# A helical minibinder on the surface of an amino-acid acetyltransferase

The binder covers a patch near the N-terminus of an amino-acid acetyltransferase from Oxalobacteraceae, formed by a helix, the loop after it and the start of another helix. Nonpolar surface lies here alongside exposed backbone and a glutamate.

Target: MATIRQATTADLPEIGQILENAGLPFSDIGPSHLPDFLVVEKDSAVVGCVGIERYGRDALLRSLAVDASRQGVGQGRHLVEAIEAHARQSGIARLFLLTTSASGFFEDHGYRAIAREDAPEALRHSTQFSKFCPASAVCMEKDLTQATKAGE

Starting binder, 92 residues: MSIIEELVKKVEKPKDILDVLEAALKAARKDEKRREEAVKILEYLIERAKEKGFSSLIVWYVLQFRYYIKKGEYEDAKDALEKIREAIKEEE

The predicted pose of the binder on its target:
Amino acid sequence: MATIRQATTADLPEIGQILENAGLPFSDIGPSHLPDFLVVEKDSAVVGCVGIERYGRDALLRSLAVDASRQGVGQGRHLVEAIEAHARQSGIARLFLLTTSASGFFEDHGYRAIAREDAPEALRHSTQFSKFCPASAVCMEKDLTQATKAGE
Amino acid sequence: MSIIEELVKKVEKPKDILDVLEAALKAARKDEKRREEAVKILEYLIERAKEKGFSSLIVWYVLQFRYYIKKGEYEDAKDALEKIREAIKEEE
């Protein structure tokens, strides 16, 4: 059974290994990030993670990765749903992200592509925007204050 | 490299890590071959630290140290080493 829970300091080495294996930035993560990070645990092992970085009422979704040996559309979907719930509970109005290969996945979750210059100034100066992500990554956003339409 | 490997086998307490890290940094700065060898030894050190039950925070910063050595970013590696030193002191 897979369980999603808040990350703790004990999870840092496994988070680092998952992100490194996925080719995603991890060198800037530390204990202060963990209140906004979630992990998915299966068979007593951490098999995926996701987090947000807060910029006022905006946040950057980052570090979404699932261990390839446990990979399934459901695990990534569950992590995105969980981090969105976490963000709403934390007062976040809008989520943003950068992706090179998963824009279709995020579109299925209600994100839409935007021009990078249309992202909030604080996010544009973030380490993820300015240093870690390639210029080819697509910037996407989702408004968390709108109810998801049922059965459309 | 066998000398650094022998140091890793002697790691019993967290503070024993510091000698390995300083030796790895010194070796990595010499050339690319030694940097690659240092990275392999640091991977062994990480497994040793897990085996000995060192705190996840210490293991995490050693992972960051190895990452920076692998990229040749020695100022950042040195910063990670200082975080390891501080974490060891606070756990004593």
């Amino acid at each position: 059974m897979a369980t999603i829970r808040q990350a703790t300091t004990a999870d840092l080495p496994e988070i680092g290994q998952i992100l490194e294996n996925a080719g995603l930035p991890f060198s800037d993560i530390g204990p202060s990030h963990l209140p906004d990070f979630l992990v998915v645990e299966k068979d007593s092992a951490v098999v995926g993670c996701v987090g947000i970085e807060r910029y006022g009422r905006d946040a950057l979704l980052r570090s979404l990765a699932v261990d390839a040996s446990r990979q399934g559309v459901g695990q990534g979907r569950h992590l995105v749903e969980a981090i969105e719930a976490h963000a709403r509970q934390s007062g976040i109005a809008r989520l943003f992200l950068l992706t090179t290969s998963a824009s279709g996945f995020f579109e299925d979750h209600g994100y839409r592509a935007i021009a990078r210059e249309d992202a909030p100034e604080a996010l544009r100066h973030s380490t993820q925007f300015s240093k870690f992500c390639p210029a080819s990554a697509v910037c996407m956003e989702k408004d968390l204050t709108q109810a998801t339409k049922a059965g459309e | 490299m066998s000398i650094i490997e022998e140091l890793v086998k002697k790691v019993e307490k967290p503070k024993d890590i510091l000698d390995v890290l300083e030796a790895a940094l010194k070796a990595a700065r010499k050339d690319e071959k030694r940097r690659e060898e240092a990275v392999k030894i640091l991977e062994y050190l990480i497994e040793r630290a897990k085996e000995k039950g060192f705190s996840s925070l210490i293991v995490w910063y050693v992972l960051q140290f190895r990452y920076y050595i692998k990229k040749g970013e020695y100022e950042d590696a040195k910063d990670a080493l200082e975080k390891i030193r501080e974490a060891i002191k606070e756990e004593e």

All structures and effects are computed, not measured, and rest on how a predicted interface is rated.

The binder meets the patch with its helix 4. Its Ser56, Leu57, Val59 and Leu63 lie around target Thr9, Ala10, Pro13 and Pro31, while its Trp60 rests between the target's helix and loop. Binder Gln64, Tyr67 and Tyr68 face that loop, and Arg66 pairs with target Glu20. Each step changes the reference, meaning the best design so far, and is compared with it.

## Step 1: S56P

Computationally, the binder carrying S56P binds comparably to the reference. Proline touches target Ala10 and Pro13, as serine does. Proline often disrupts helices, but this position at the near end of the contact surface appears to tolerate it. Ser56 stays.

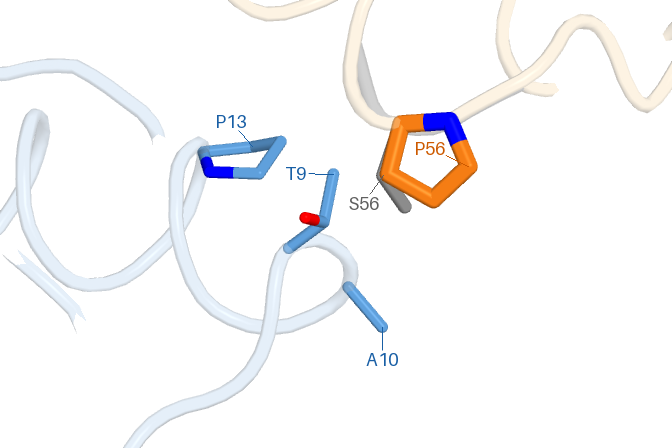
S56P beside target Thr9, Ala10 and Pro13, with the old side chain gray, the new one orange and target residues blue. Only one of the repeated predictions is pictured each time, with dashes for its possible hydrogen bonds; the text counts only contacts that most of the models share.

## Step 2: R66G

One would expect the R66G variant to bind more weakly than the reference. Arg66 forms a salt bridge with target Glu20, and with glycine the binder has no reliable predicted placement. Either the lost charge or glycine's poor helix propensity could be responsible. Arg66 stays.

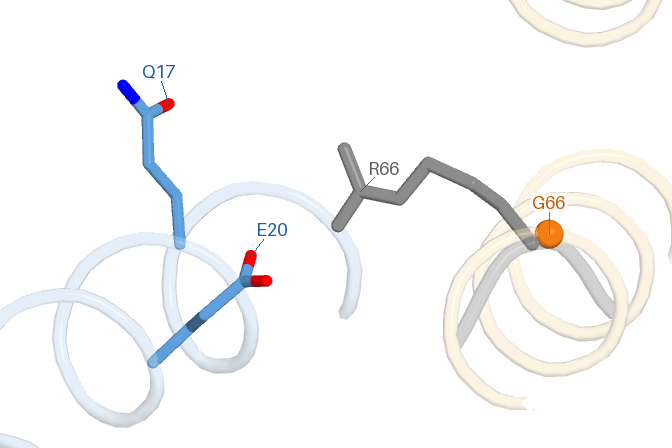
R66G with target Gln17 and Glu20.

## Step 3: R66A

Note on R66A: it weakens predicted affinity. Alanine cannot pair with target Glu20 either, and the binder's placement is again uncertain. Since alanine suits helices well, the likelier explanation for both results is loss of the long, positive side chain. The change is dropped.

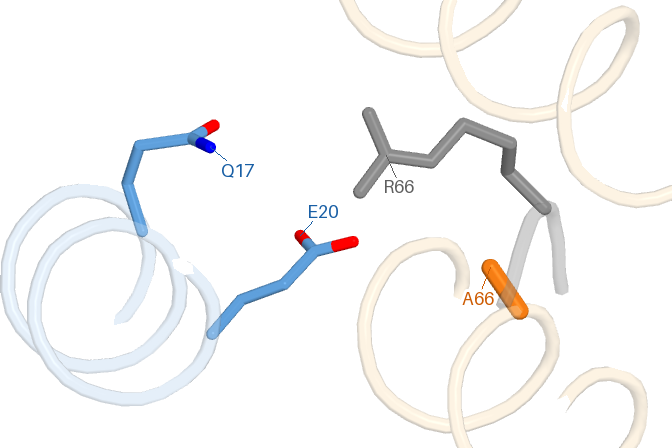
R66A with target Gln17 and Glu20.

## Step 4: L63M

In the computation, L63M binds more favorably than the reference. Leu63 touches target Pro13, and methionine keeps that contact while extending to Gly16. Glycine leaves open space on a helix surface, which a flexible, unbranched side chain plausibly covers better. This variant becomes the reference.

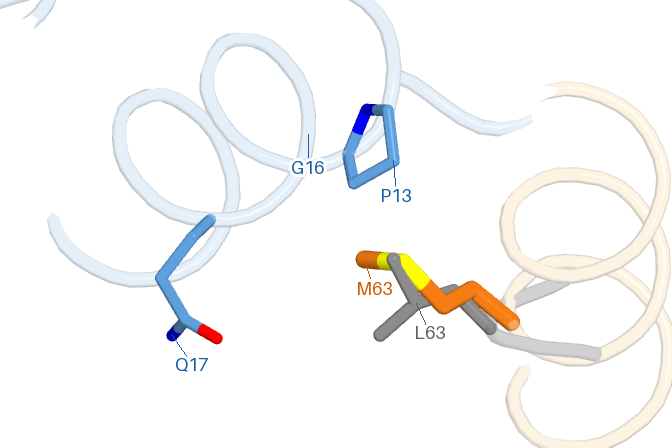
L63M with target Pro13, Gly16 and Gln17.

## Step 5: S56T

The S56T variant is expected to bind more weakly than the reference. Threonine meets the same target residues as serine, Ala10 and Pro13, so the contacts do not explain the loss. Its branch next to the backbone may fit poorly here. Ser56 stays.

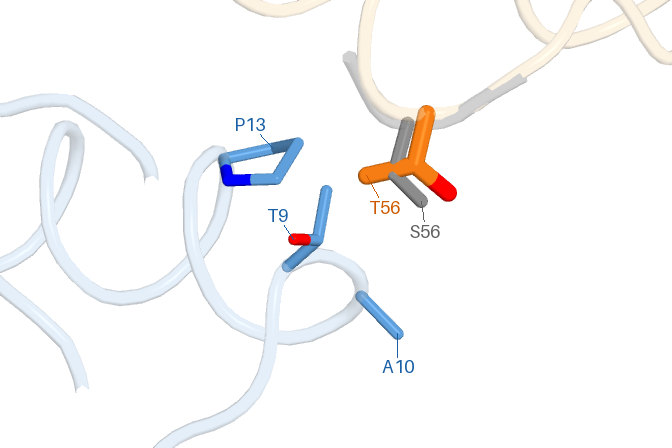
S56T with target Thr9, Ala10 and Pro13.

## Step 6: L57M

L57M leaves predicted affinity about as it is. Leu57 lies against target Thr9 and Pro31, and methionine also reaches Leu12. The extra nonpolar contact brings no evident benefit, so Leu57 stays.

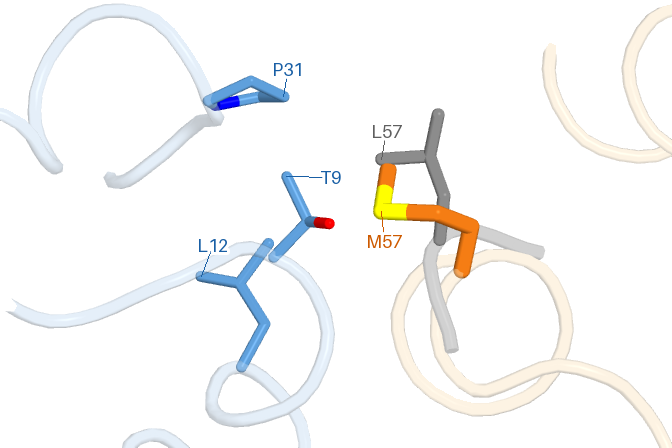
L57M with target Thr9, Leu12 and Pro31.

## Step 7: Q64E

Computationally, Q64E binds less favorably than the reference. Gln64 hydrogen-bonds to the backbone of target Ser27 and Ile29, whereas glutamate only grazes Ser27. Binder Tyr68 also loses its hydrogen bond to the Ser27 backbone. Glutamate is shaped like glutamine but is charged and cannot donate hydrogen bonds, which probably makes it a poor partner for the loop's carbonyls. Gln64 stays.

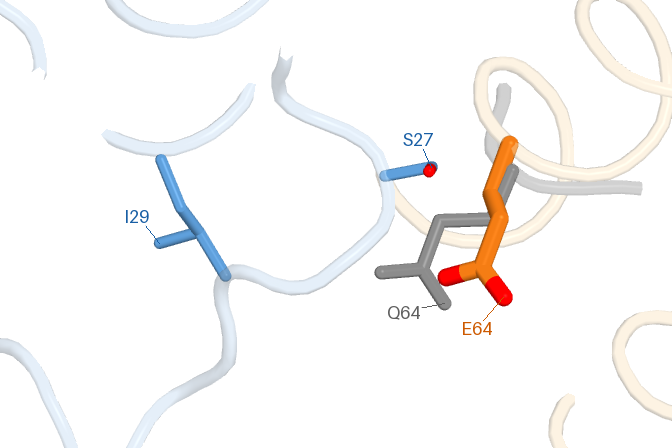
Q64E with target Ser27 and Ile29.

## Step 8: S56Y

One would expect S56Y to bind more weakly than the reference. The large ring still meets target Ala10 and Pro13 and finds no new partner. Together with threonine, it suggests that this position prefers a compact residue, although the contacts show no specific defect. The change is dropped.

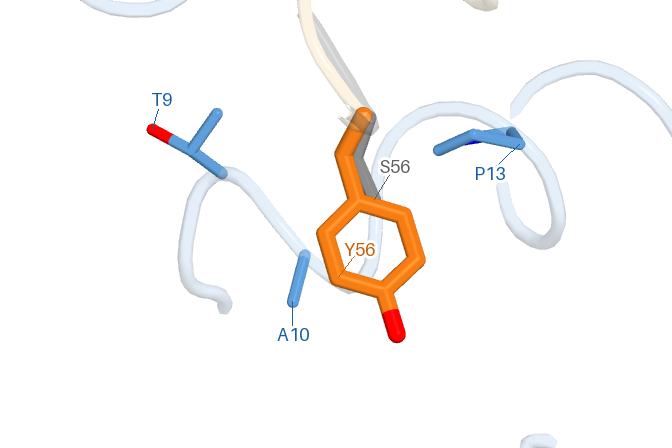
S56Y with target Thr9, Ala10 and Pro13.

## Step 9: V59K/Y61F/Y67F/Y68W

Note on V59K/Y61F/Y67F/Y68W: predicted affinity falls. In the reference, Val59 touches target Pro13, Tyr61 brushes Pro31, Tyr67 lies against Phe26 and Ser27, and Tyr68 hydrogen-bonds to the Ser27 backbone. The variant has no dependable placement. It puts a charge at a nonpolar contact and removes the tyrosine hydroxyls, but these effects cannot be separated. None of the changes is kept.

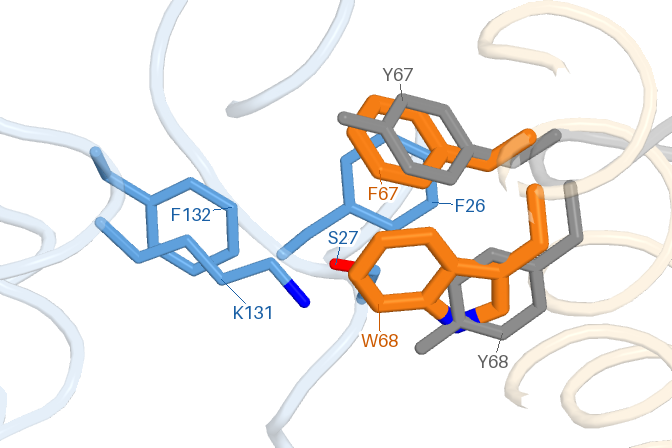
Y68W and Y67F with target Phe26, Ser27, Lys131 and Phe132.

## Step 10: Y61F/M63N/R66P/Y68L

The binder carrying Y61F/M63N/R66P/Y68L is computed to bind far less favorably than the reference. Its position on the target is uncertain. Asparagine replaces the methionine covering target Pro13 and Gly16, leucine cannot form Tyr68's hydrogen bond, and proline removes the charge facing Glu20 while probably distorting the helix. Any of these could contribute, and the set is dropped.

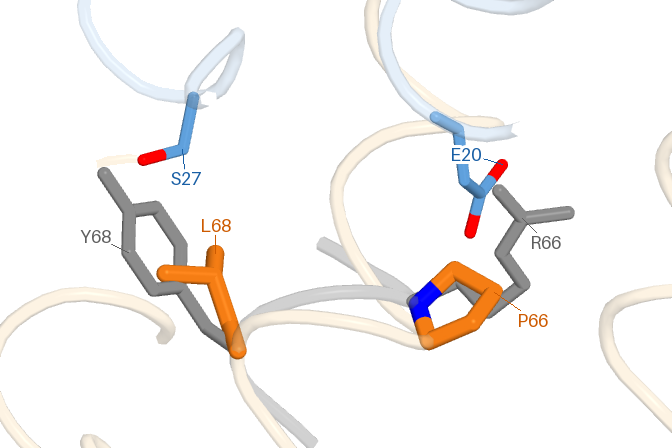
Y68L and R66P with target Glu20 and Ser27, the variant being laid onto the earlier design's pose.

## Step 11: W60F

One would expect the W60F variant to bind far more tightly than the reference. Phenylalanine keeps tryptophan's contacts with target Leu12, Gly16, Phe26 and Ile29, but gives up the hydrogen bond to the Ile29 backbone.

Its neighbors gain contacts. Binder Met63 now reaches target Gln17, and Gln64 both touches Phe26 and hydrogen-bonds to its backbone. The smaller ring seems to let the whole helix settle more snugly, outweighing the lost bond. This variant becomes the reference.

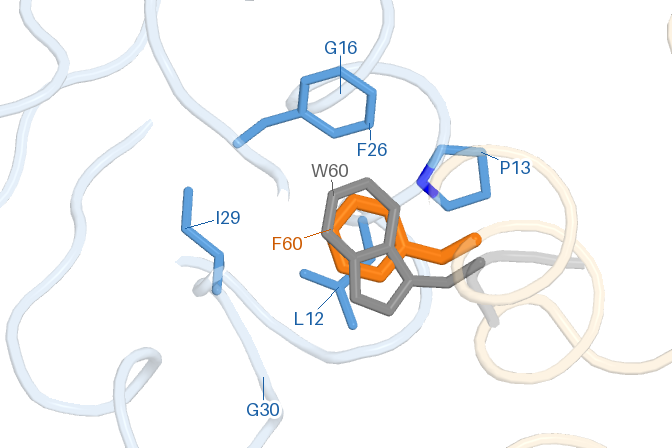
W60F with target Leu12, Pro13, Gly16, Phe26, Ile29 and Gly30.

## Step 12: S56E/L57K/F60W/Y61I

S56E/L57K/F60W/Y61I greatly weakens predicted affinity. No trustworthy placement emerges. Charged side chains replace those touching target Thr9, Ala10, Pro13 and Pro31, and isoleucine replaces the marginal Tyr61. Restoring tryptophan also reverses the previous gain and likely contributes, though its share is unknown. The reference stands.

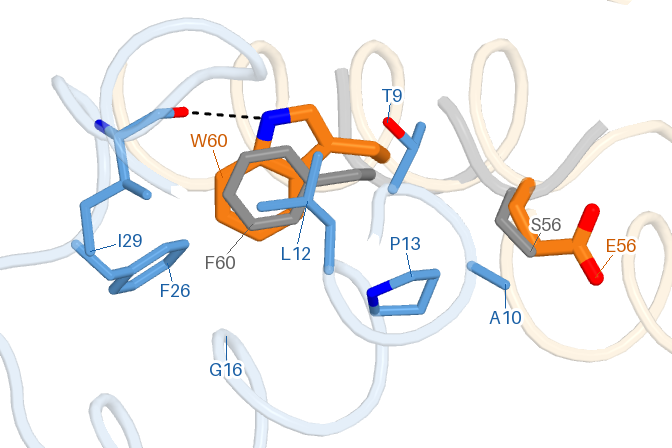
F60W and S56E with target Thr9, Ala10, Leu12, Pro13, Gly16, Phe26 and Ile29.

## Step 13: K50Q/F60L/Q64H/D76T

Computationally, K50Q/F60L/Q64H/D76T binds far less favorably than the reference. Leu60 keeps target Leu12 but loses Gly16, Phe26 and Ile29. His64 retains the backbone hydrogen bonds to Phe26 and Ser27 but loses the one to Ile29. Binder Gln50 grazes target Pro13, Ser56 picks up Thr9, and position 76 still makes no stable contact.

An underfilled site at 60 and a looser hold on the loop are plausible causes, but neither is tested alone. The set is dropped.

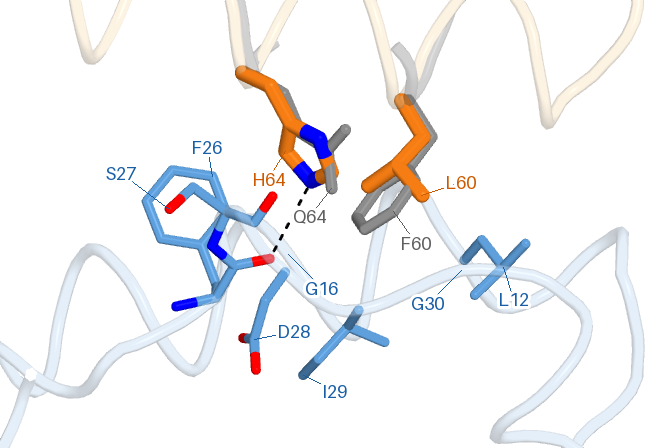
Q64H and F60L with target Leu12, Gly16 and the stretch from Phe26 to Gly30.

## Step 14: L57F

The L57F variant is expected to bind far more weakly than the reference. Phenylalanine keeps target Thr9 and Pro31 and adds Leu12, just as methionine does without penalty in step 6. The contacts alone therefore do not explain the loss. A rigid ring may be too bulky where a flexible chain can adapt. Leu57 stays.

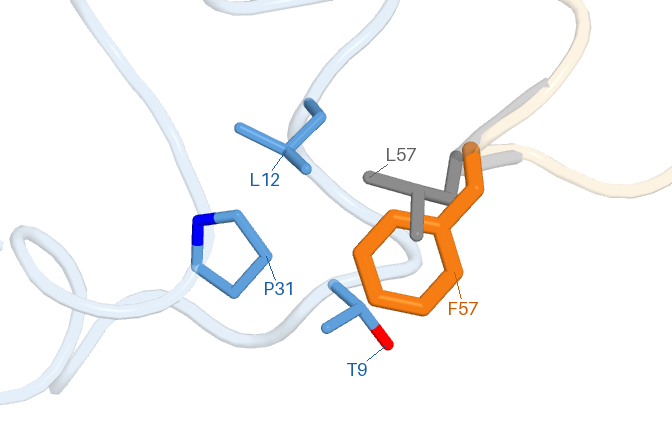
L57F with target Thr9, Leu12 and Pro31.

## Step 15: R66K

Note on R66K: predicted affinity is essentially unchanged. Lysine preserves the salt bridge with target Glu20. Set beside glycine and alanine, this suggests that the position needs a positive charge with enough reach, which either basic residue supplies. Arg66 stays.

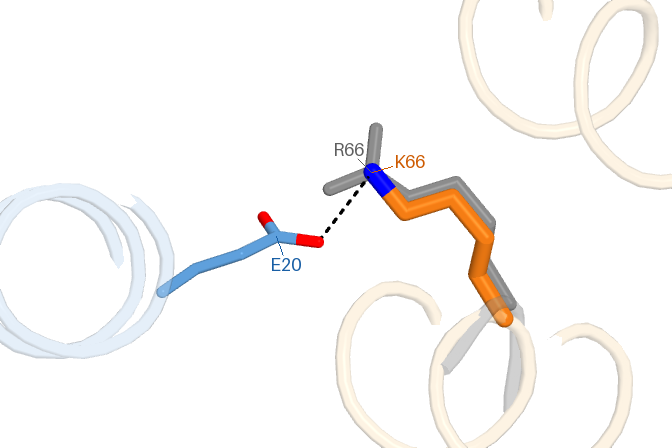
R66K with target Glu20.

## Step 16: S56P/V59I/Y67H/Y68H

In the computation, S56P/V59I/Y67H/Y68H binds more favorably than the reference. Pro56 keeps target Ala10 and Pro13, and Ile59 keeps Pro13. His67 holds on to Phe26 but lets go of Ser27, while His68 only skims Ser27, without tyrosine's hydrogen bond.

With no new partners, the gain is not explained by the contacts. Isoleucine may cover Pro13 more fully, or smaller rings may suit the loop. S56P alone is neutral on the starting binder, and the other changes are not isolated. All four enter the reference.

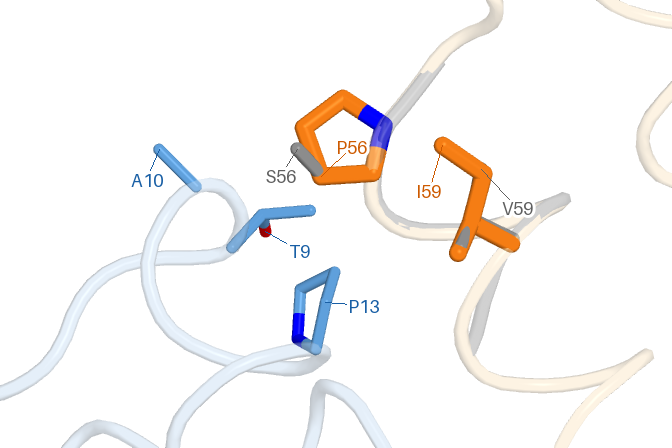
S56P and V59I with target Thr9, Ala10 and Pro13.

## Step 17: K15E/R34I/A38T/P56A

One would expect K15E/R34I/A38T/P56A to bind about as tightly as the reference. Binder positions 15, 34 and 38, in helices 2 and 3, make no lasting target contact before or after. Ala56 touches target Ala10 and Pro13 as proline does, and binder His68 now rests against Ser27. The result is consistent with several compact residues serving at 56. The reference stands.

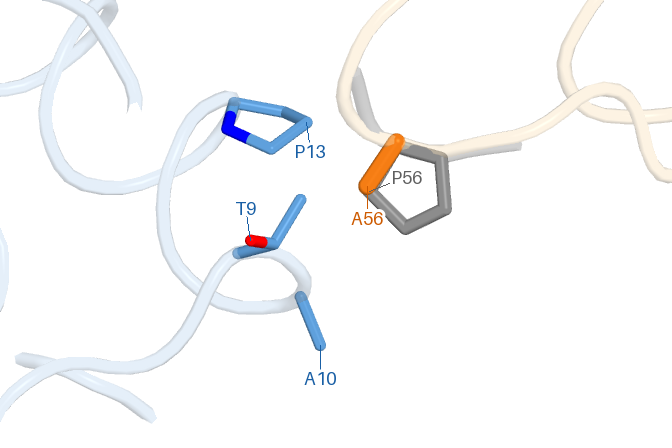
P56A with target Thr9, Ala10 and Pro13.

## Step 18: A80K

A80K leaves predicted affinity about as it is. Ala80, in binder helix 5, has no stable target contact, and lysine just brushes target Ser27. Such a glancing touch appears to add little, and Ala80 stays.

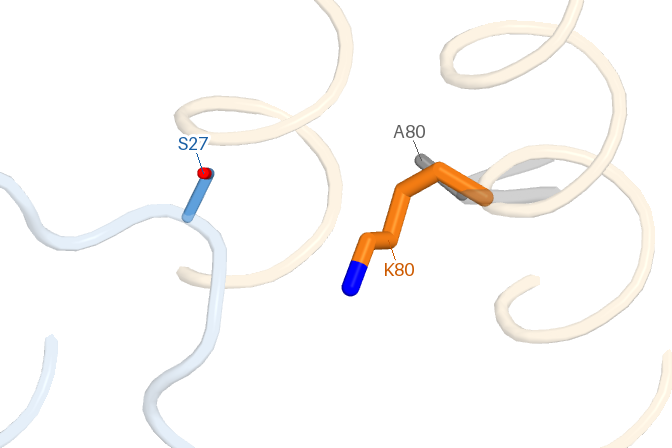
A80K with target Ser27.

## What this target wants

The best design comes from step 16 and carries S56P/V59I/W60F/L63M/Y67H/Y68H. It is predicted to bind far better than the starting binder, with a confidently modelled interface.

Final binder: MSIIEELVKKVEKPKDILDVLEAALKAARKDEKRREEAVKILEYLIERAKEKGFSPLIIFYVMQFRHHIKKGEYEDAKDALEKIREAIKEEE

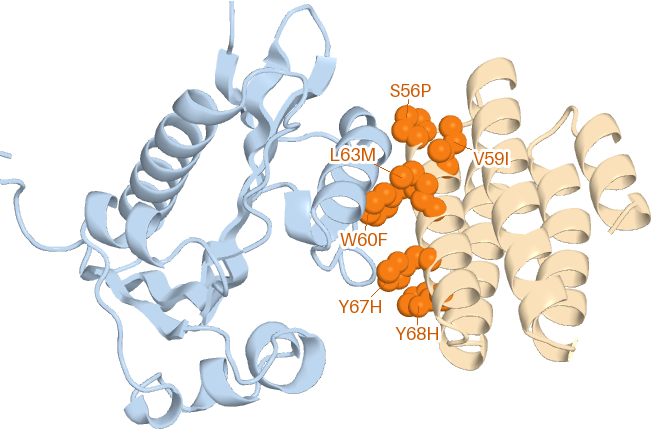
The whole final complex, with the target pale blue, the binder pale orange and side chains that differ from the start as orange spheres.

The predictions favor an interface carried by helix 4 and centered on phenylalanine at binder position 60, against target Leu12, Gly16, Phe26 and Ile29. Tryptophan fares much worse there, and leucine, tried only with other changes, covers less of the site. At 63, they favor a flexible methionine lying across target Pro13, Gly16 and Gln17.

Among polar contacts, they favor glutamine at 64, hydrogen-bonding to the backbone of target Phe26, Ser27 and Ile29, and arginine or lysine at 66, paired with Glu20. Glutamate at 64 and glycine or alanine at 66 are best avoided.

At the edges, the predictions favor a compact serine, proline or alanine at 56 and disfavor threonine or tyrosine. Position 57, beside target Pro31, accepts leucine or methionine but not phenylalanine. Isoleucine at 59 against target Pro13, histidine at 67 against Phe26 and histidine at 68 are supported only as part of a group. Throughout, how a side chain fits appears to matter more than how many residues it touches.